User: Here is a nanobody designed against a STAS domain-containing protein from Amycolatopsis magusensis. How does it sit on its target?

Target: MDATPPLLTVASRLLGDTVRLISVCGEVDVTTGPQLDSALAQAWTPPSPCALLVDLGNTTFFGSSGLRCLLTADHEARTHGATFGVCNPSRPALRALKAAALDGVFPLYTTTSAALAHHTP

Starting nanobody: QVQLVESGGGLVQAGGSLRLSCAASGITSSIFGMGWYRQAPGKERELVAGIYKALSVTYYADSVKGRFTISRDNAKNTVYLQMNSLKPEDTAVYYCAARVRGPPVKEYWGQGTQVTVSS

The two are predicted to dock like this:
């Protein structure tokens, strides 16, 4: 009867064939990191976007495994000639990003609408 | 504001090894990643390997995975490319690149070092 909710849920949406928005909900740790990596790798499924945005607003835990996923995604975006950004980080995600000094490596937006404005031509 | 000096290139027989070094100087505190590209005559410059300073996340071109290893010495702002099981196809000028935090992110390049692999 009681279904255990998933630790991590990742949704993907392609906006106007130009921006892939990945929405992350739950905990990103060593156990769930591979699930996030897989979702980010699939972001390049045709039609290939010109930008990849990751919304971390519903993350409840975000550790070093999550940071590794974002760095890999940043590299993959560059190999596709695309831009990359992170938006709407929850407090745990923001603390992790700042502690690793990643806020100068790829753009970090306080809202998803700000990120879309910067990455939509 | 960032200068990169490559060293370690040379002539080597197929199956041999070389170790490339790239030393960064200047305003290096904002470097967040370094890497190696190569360009063979008549070909486009291609990525070989790179490393993010944070968490030491590495990446490699498929053609060099398992044979090449990138590493970093934080104290010296130096990256190394260990190249094993070299093939004639690895012959190229190898360029070091460094990425500096933005906005926008900036890239700096070395002068290049020749690697020649003879059969």
């Amino acid at each position: 009867m009681d279904a255990t909710p998933p630790l991590l849920t990742v949704a993907s949406r392609l906006l106007g064939d130009t921006v892939r928005l990945i929405s992350v909900c739950g905990e990103v740790d060593v156990t769930t990191g591979p699930q996030l990596d897989s979702a980010l790798a699939q972001a390049w499924t045709p039609p290939s976007p010109c930008a990849l945005l990751v919304d971390l607003g519903n993350t409840t835990f975000f550790g070093s495994s999550g940071l590794r996923c974002l760095l890999t995604a940043d590299h993959e975006a560059r190999t596709h000639g695309a831009t990359f950004g992170v938006c709407n980080p929850s407090r745990p995600a923001l603390r992790a990003l700042k502690a690793a000094a990643l806020d100068g490596v790829f753009p970090l937006y306080t809202t998803t609408s700000a990120a879309l404005a910067h990455h939509t031509p | 504001q960032v200068q990169l000096v490559e060293s370690g290139g040379g002539l080597v027989q197929a199956g041999g090894s070389l170790r490339l070094s790239c030393a960064a100087s200047g305003i290096t505190s904002s470097i967040f990643g370094m890497g190696w590209y190569r360009q063979a005559p008549g070909k486009e410059r291609e990525l070989v390997a790179g490393i993010y300073k944070a968490l030491s996340v590495t990446y490699y071109a498929d053609s060099v995975k398992g044979r090449f290893t990138i590493s970093r010495d934080n104290a010296k702002n130096t990256v190394y490319l260990q190249m094993n099981s070299l093939k004639p196809e690895d012959t190229a000028v190898y360029y070091c690149a460094a990425r500096v935090r933005g906005p926008p992110v900036k890239e700096y390049w070395g002068q290049g070092t020749q690697v020649t692999v003879s059969s």

Advisor: All structures and outcomes here are computed predictions, untested by experiment. Numbering is sequential along each chain, rather than by an antibody scheme.

CDR2 lies against a helical stretch of the target. Its Y52 rests on target L71 and H75, hydrogen-bonding to their backbone and to D74. Binder L55 touches target L67 and R68, V57 touches R68 and L71, and both Y59 and framework L47 meet H75. In CDR1, F32 contacts target V105. In CDR3, R99 lies against target R78 despite their like charges, while R101 reaches target A101 and G104.

User: Is R101Y with G102S neutral for binding?

Advisor: No, it's predicted to be detrimental. In the parent sequence, the best design so far, R101 hydrogen-bonds to the backbone of target A101, and G102 grazes target G104. The variant has no reliable placement, so its contacts are unknown. Losing arginine's reach or glycine's flexibility could be responsible.

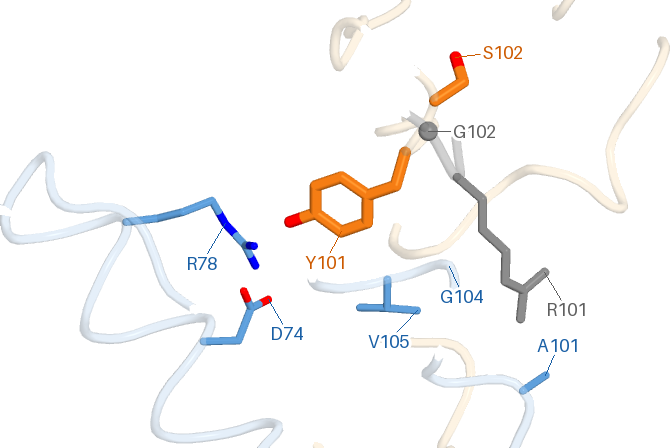
R101Y and G102S overlaid on the parent pose near target A101, G104 and V105, with old side chains gray, new ones orange and target residues blue. The close-ups each come from a single predicted structure, whose polar contacts are dashed; the description keeps to bonds found in a majority of the models.

User: If K53R and L55F were the only differences from the parent sequence, would binding stay the same?

Advisor: No, it's expected to decrease. K53 has no lasting target contact, while L55 touches target L67 and R68 and hydrogen-bonds to R68 through its backbone. Both mutations preserve chemical character, yet the variant's position is uncertain, and the contacts don't say why.

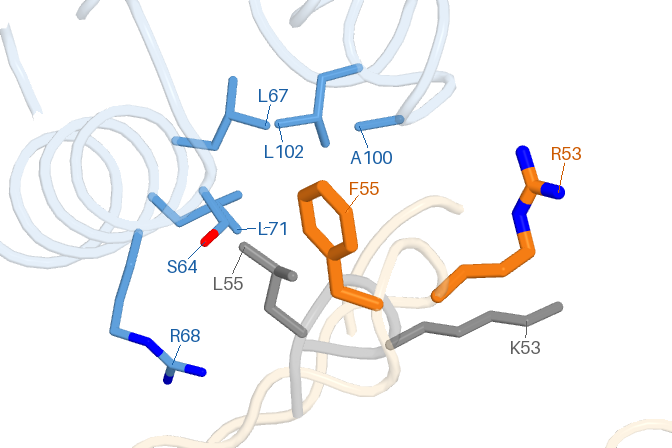
L55F and K53R with target S64, L67, R68, L71, A100 and L102.

User: Would L55E with Y59F be a gain or a loss?

Advisor: A predicted loss, with no dependable pose. Glutamate puts a charge where leucine meets the nonpolar target L67, which may outweigh any attraction to R68. Phenylalanine also removes the hydroxyl from the ring facing target H75.

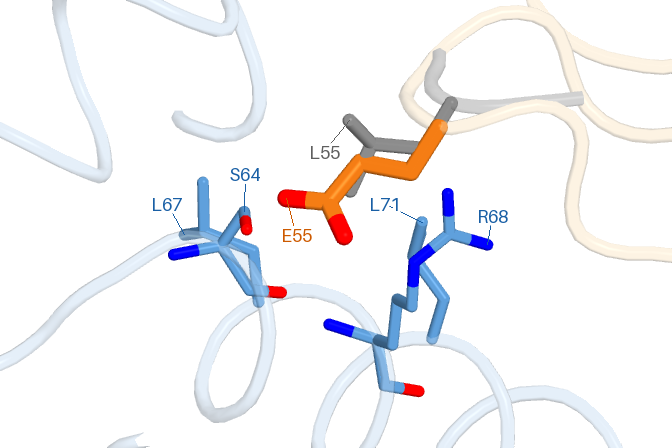
L55E overlaid on the parent pose near target S64, L67, R68 and L71.

User: Would the V57F, R99G variant bind more weakly than the parent sequence, or more strongly?

Advisor: More weakly, the prediction suggests, and its binding mode is unresolved. A ring may crowd the spot valine fills against target R68 and L71. Glycine removes R99's repulsion with target R78, but also their side-chain contact.

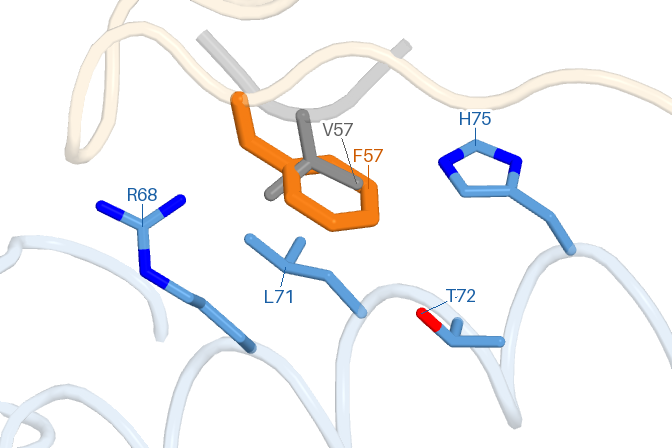
V57F beside target R68, L71, T72 and H75.

User: Describe the change in predicted affinity from Y52G and L55M.

Advisor: Predicted affinity falls, and the nanobody finds no clear position. Glycine can replace neither Y52's ring against target L71 and H75 nor its hydroxyl for hydrogen bonding. That seems the likelier cause, though swapping in a flexible methionine beside target L67 may contribute.

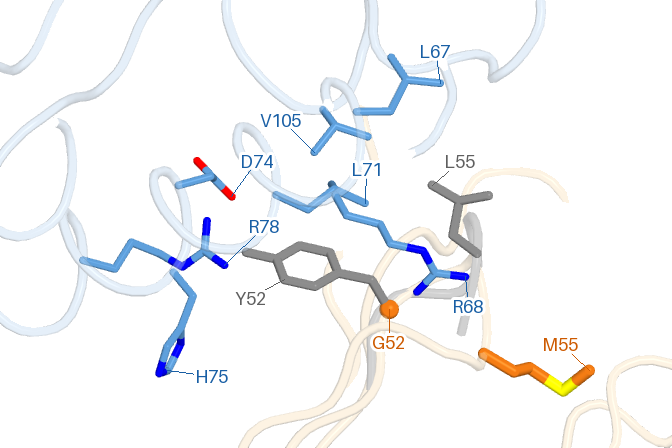
Y52G and L55M overlaid on the parent pose near target L67, R68, L71, D74 and H75.

User: Tell me if Y59N with R99E compromises binding.

Advisor: Yes, modelled binding is compromised. Glutamate could in principle pair with target R78, but no trustworthy pose emerges to show it. Asparagine also gives up Y59's ring against target H75, so the charge reversal can't be judged alone.

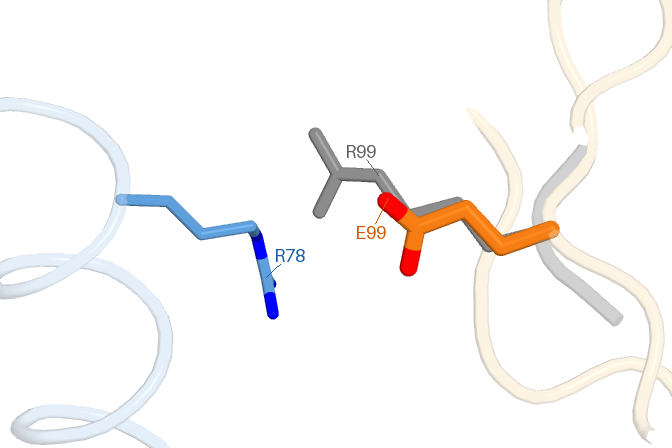
R99E overlaid on the parent pose beside target R78.

User: Is S30R with K53R a neutral change?

Advisor: No, it's predicted to be highly beneficial, and this variant becomes the parent sequence. Neither position, in CDR1 or CDR2, holds a steady target contact before or after. Elsewhere, binder R101 now lies against target A101, but that hardly explains so large a gain. An indirect effect on loop shape or overall charge is possible.

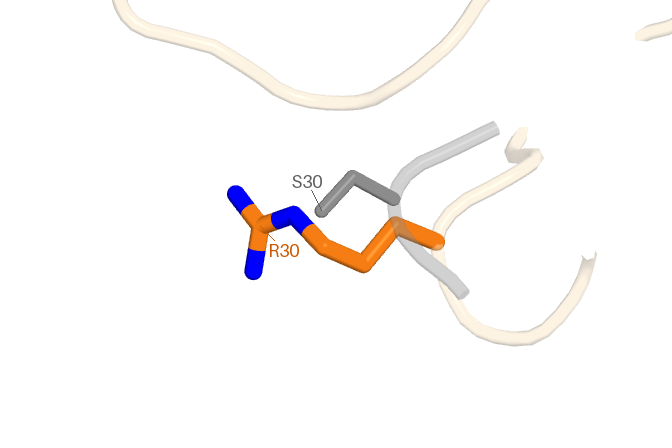
S30R, with no target residue close enough to be drawn.

User: With only F32W and R101Y added to this parent sequence, would binding be unchanged?

Advisor: No, it's expected to drop sharply, leaving no credible pose. Both mutations add bulk at the same patch, where F32 meets target V105 and R101 meets A101 and G104. The patch may lack room, though either mutation could be the cause.

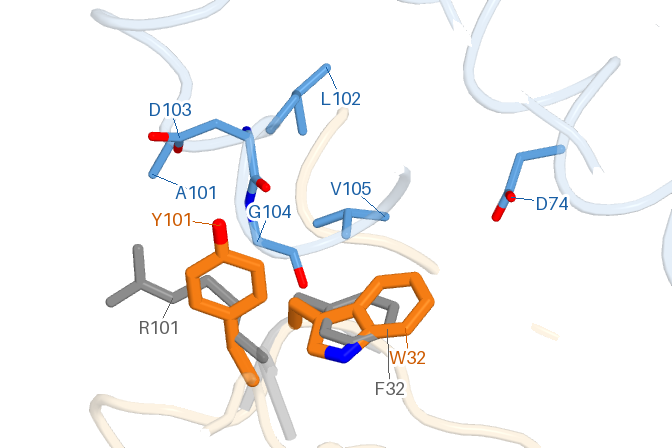
R101Y and F32W overlaid on the parent pose near target A101, G104 and V105.

User: Are Y59M and R101F together a gain or a loss?

Advisor: A large predicted loss, and the complex can't be placed reliably. Methionine removes the aromatic partner of target H75. Phenylalanine puts a rigid, uncharged ring where arginine runs along target A101 and G104, a surface that may prefer a flexible, polar-tipped chain.

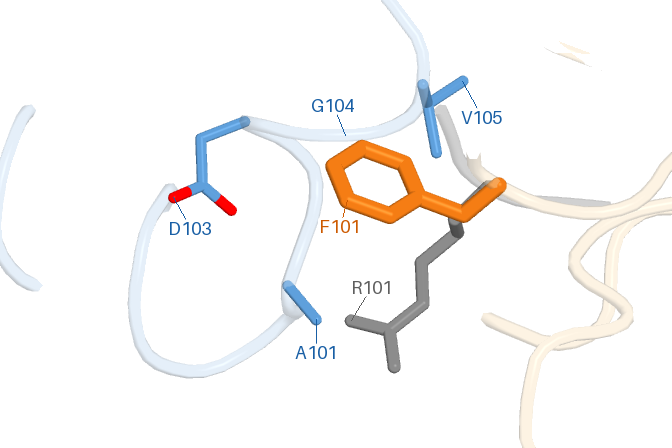
R101F overlaid on the parent pose near target A101, D103, G104 and V105.

User: Would the L55I, R101L variant bind more weakly or more strongly?

Advisor: Much more weakly, by prediction, with no settled pose. L55 now contacts target S64, L67 and R68, and isoleucine's branch near the backbone might disturb that fit. Leucine at 101 is shorter than arginine, so a ring isn't the only possible problem beside target A101 and G104.

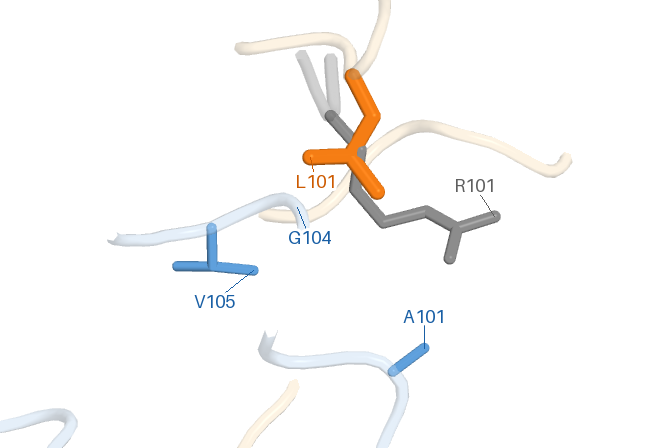
R101L overlaid on the parent pose near target A101, G104 and V105.

User: How does predicted affinity change with L55I and G102P?

Advisor: It falls steeply, and the docking is uncertain. In the parent sequence, G102 forms a backbone-to-backbone hydrogen bond with target G104. Proline restricts the backbone and lacks an amide hydrogen, so it could disrupt that bond. L55I, beside target L67, remains a suspect too.

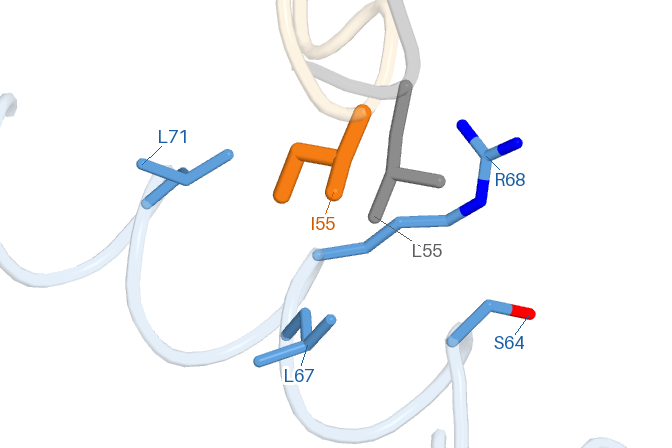
L55I overlaid on the parent pose near target S64, L67, R68 and L71.

User: Do G33E and L55F compromise binding?

Advisor: They don't; they're predicted to strengthen it, and this becomes the parent sequence. G33 has no regular target contact, whereas E33 forms a salt bridge with target R78, despite sitting near the like-charged D74. F55 keeps leucine's contacts with target S64, L67 and R68 and extends to A100. Either mutation could supply the gain. L55F and K53R together do poorly in the starting design, so their effect seems to depend on the surrounding sequence.

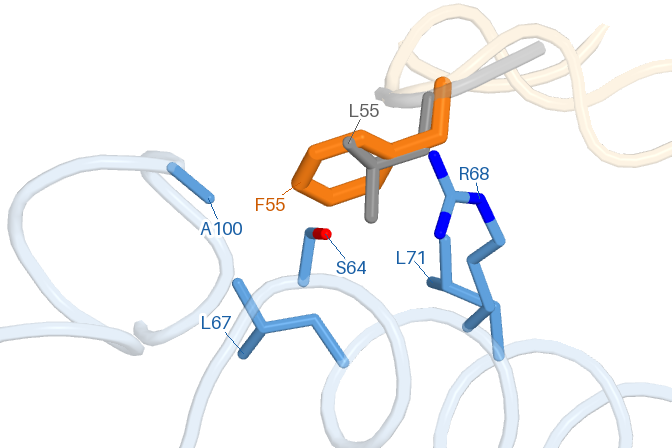
L55F with target S64, L67, R68, L71 and A100.

User: Is E33D with R101A neutral?

Advisor: No, the prediction is that it's detrimental. D33 keeps the salt bridge to target R78 and no longer sits close to D74, which looks harmless. However, R101 now spans target A101, G104 and V105, and alanine retains only G104. That lost coverage is the more plausible cause.

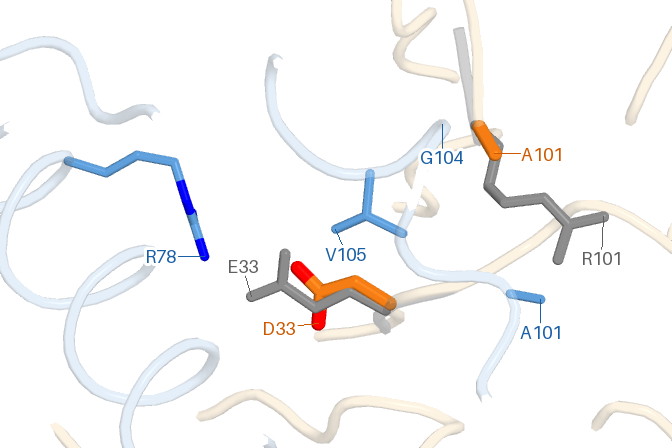
R101A and E33D with target R78, A101, G104 and V105.

User: If F32I and R101H were the only differences, would binding hold?

Advisor: No, it's expected to decrease. I32 still contacts target V105, but H101 loses A101 and V105 and only brushes G104. The neighboring backbone hydrogen bond between binder G102 and target G104 also disappears. This suggests that arginine helps hold CDR3 in place, although isoleucine may share the blame.

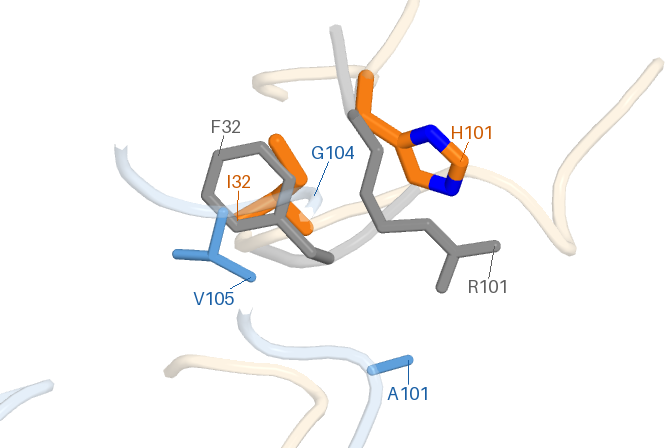
R101H and F32I with target A101, G104 and V105.

User: Would A54K with V57L be a gain or a loss?

Advisor: A predicted loss. A54 only skims target L71 and L102, while K54 leans on A100, and L57 keeps valine's contacts with target R68 and L71. Binder F55 gains target L71, and the binder's V105 meets the target's V105. But Y52 loses its hydrogen bonds to target D74 and the H75 backbone. The larger side chains may shift CDR2, trading well-aligned polar bonds for less useful contact.

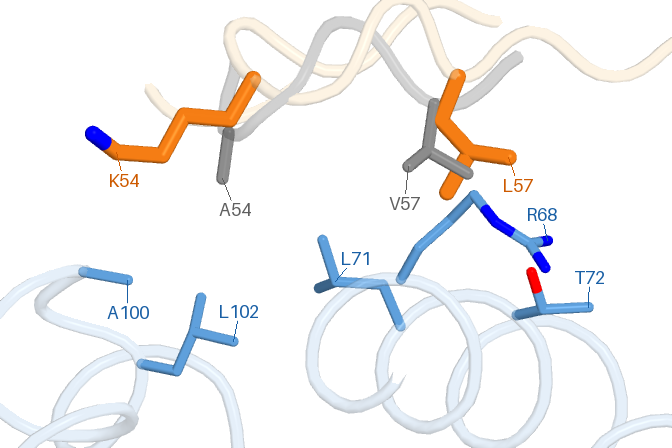
V57L and A54K with target R68, L71, T72, A100 and L102.

User: Would the V57W, R99Q variant be the weaker or the stronger binder?

Advisor: Far weaker, the prediction indicates, with no convincing pose. Tryptophan may be too large for valine's place against target R68 and L71, in line with the phenylalanine and leucine variants. Glutamine removes the like charge beside target R78, but any benefit is invisible here.

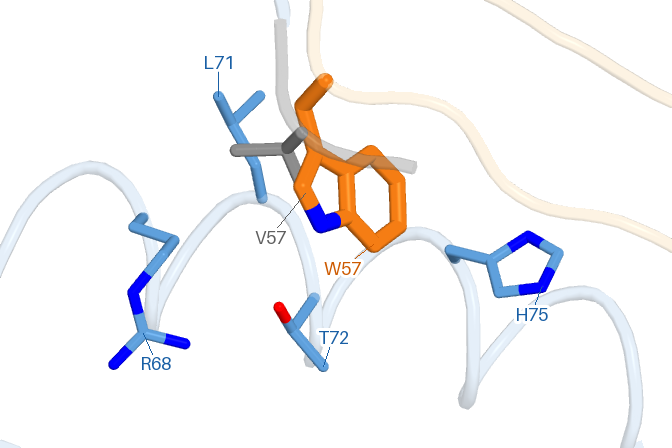
V57W beside target R68, L71, T72 and H75.

User: What happens to predicted affinity with F32Y and Y52H?

Advisor: It falls a long way, and the binding mode becomes unclear. Y52 in this parent sequence hydrogen-bonds to target R78 as well as D74 and the L71 and H75 backbone. The shorter histidine probably can't span that network. F32Y also brings a hydroxyl toward the nonpolar target V105.

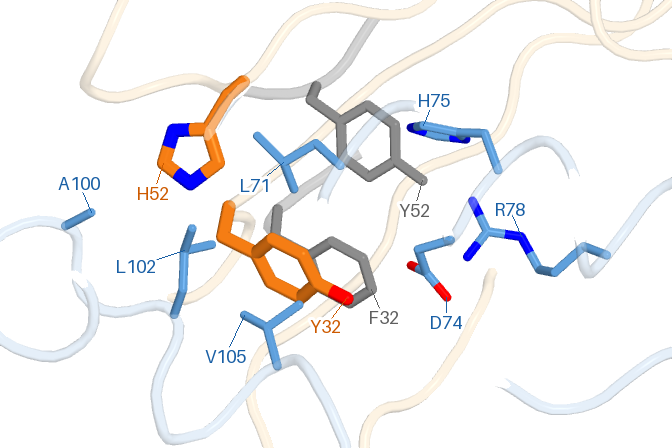
Y52H and F32Y with target L71, D74, H75, R78 and V105.

User: Tell me whether Y52Q with R99P compromises binding.

Advisor: Yes, modelled binding is severely compromised, and no firm pose results. Glutamine can hydrogen-bond but has no ring to lay against target L71 and H75. Proline removes R99's contact with target R78 and may distort CDR3.

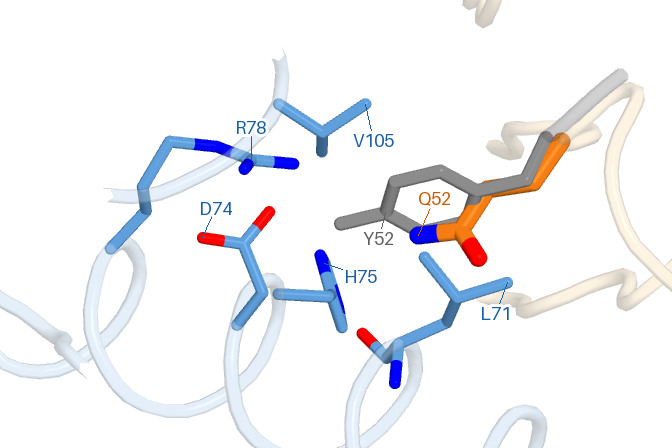
Y52Q overlaid on the parent pose near target L71, D74, H75, R78 and V105.

User: Which design is best overall, and what does this target want?

Advisor: The best carries S30R, G33E, K53R and L55F. It is predicted to bind far better than the starting design, with moderate confidence in the interface.

Final nanobody: QVQLVESGGGLVQAGGSLRLSCAASGITSRIFEMGWYRQAPGKERELVAGIYRAFSVTYYADSVKGRFTISRDNAKNTVYLQMNSLKPEDTAVYYCAARVRGPPVKEYWGQGTQVTVSS

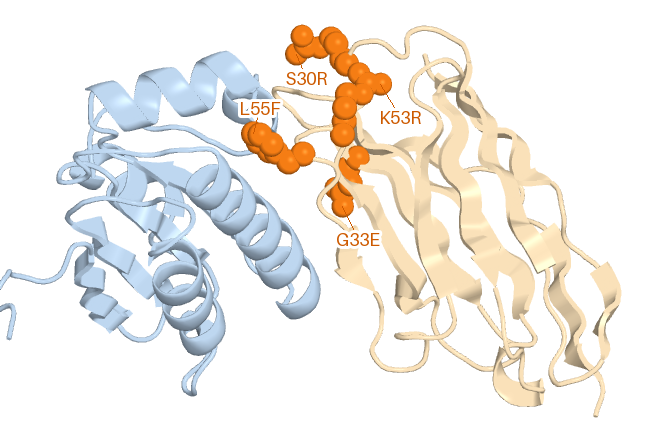
The whole final complex, with the target pale blue, the binder pale orange and side chains that differ from the start as orange spheres.

Because every variant pairs mutations, the lessons about single positions are inferences. The predictions favor a tyrosine at binder position 52, combining a ring against target L71 and H75 with hydrogen bonding around D74 and R78. Around it they favor a hydrophobic side chain at 55, here phenylalanine reaching from target L67 to A100, a compact valine at 57 against R68 and L71, and tyrosine at 59 against H75. An acidic residue at 33 complements target R78.

At target A101, G104 and V105, the predictions favor binder F32, the long arginine at 101, and glycine at 102 for its backbone hydrogen bond. Arginines at 30 and 53 accompany the largest predicted gain without steadily touching the target.

They argue against enlarging position 57, shortening 52 or 101, putting a ring at 101, replacing G102, or adding contact at the expense of Y52's hydrogen bonds. They also favor leaving binder R99 alone: despite its like charge beside target R78, every variant that replaces it is predicted to bind worse.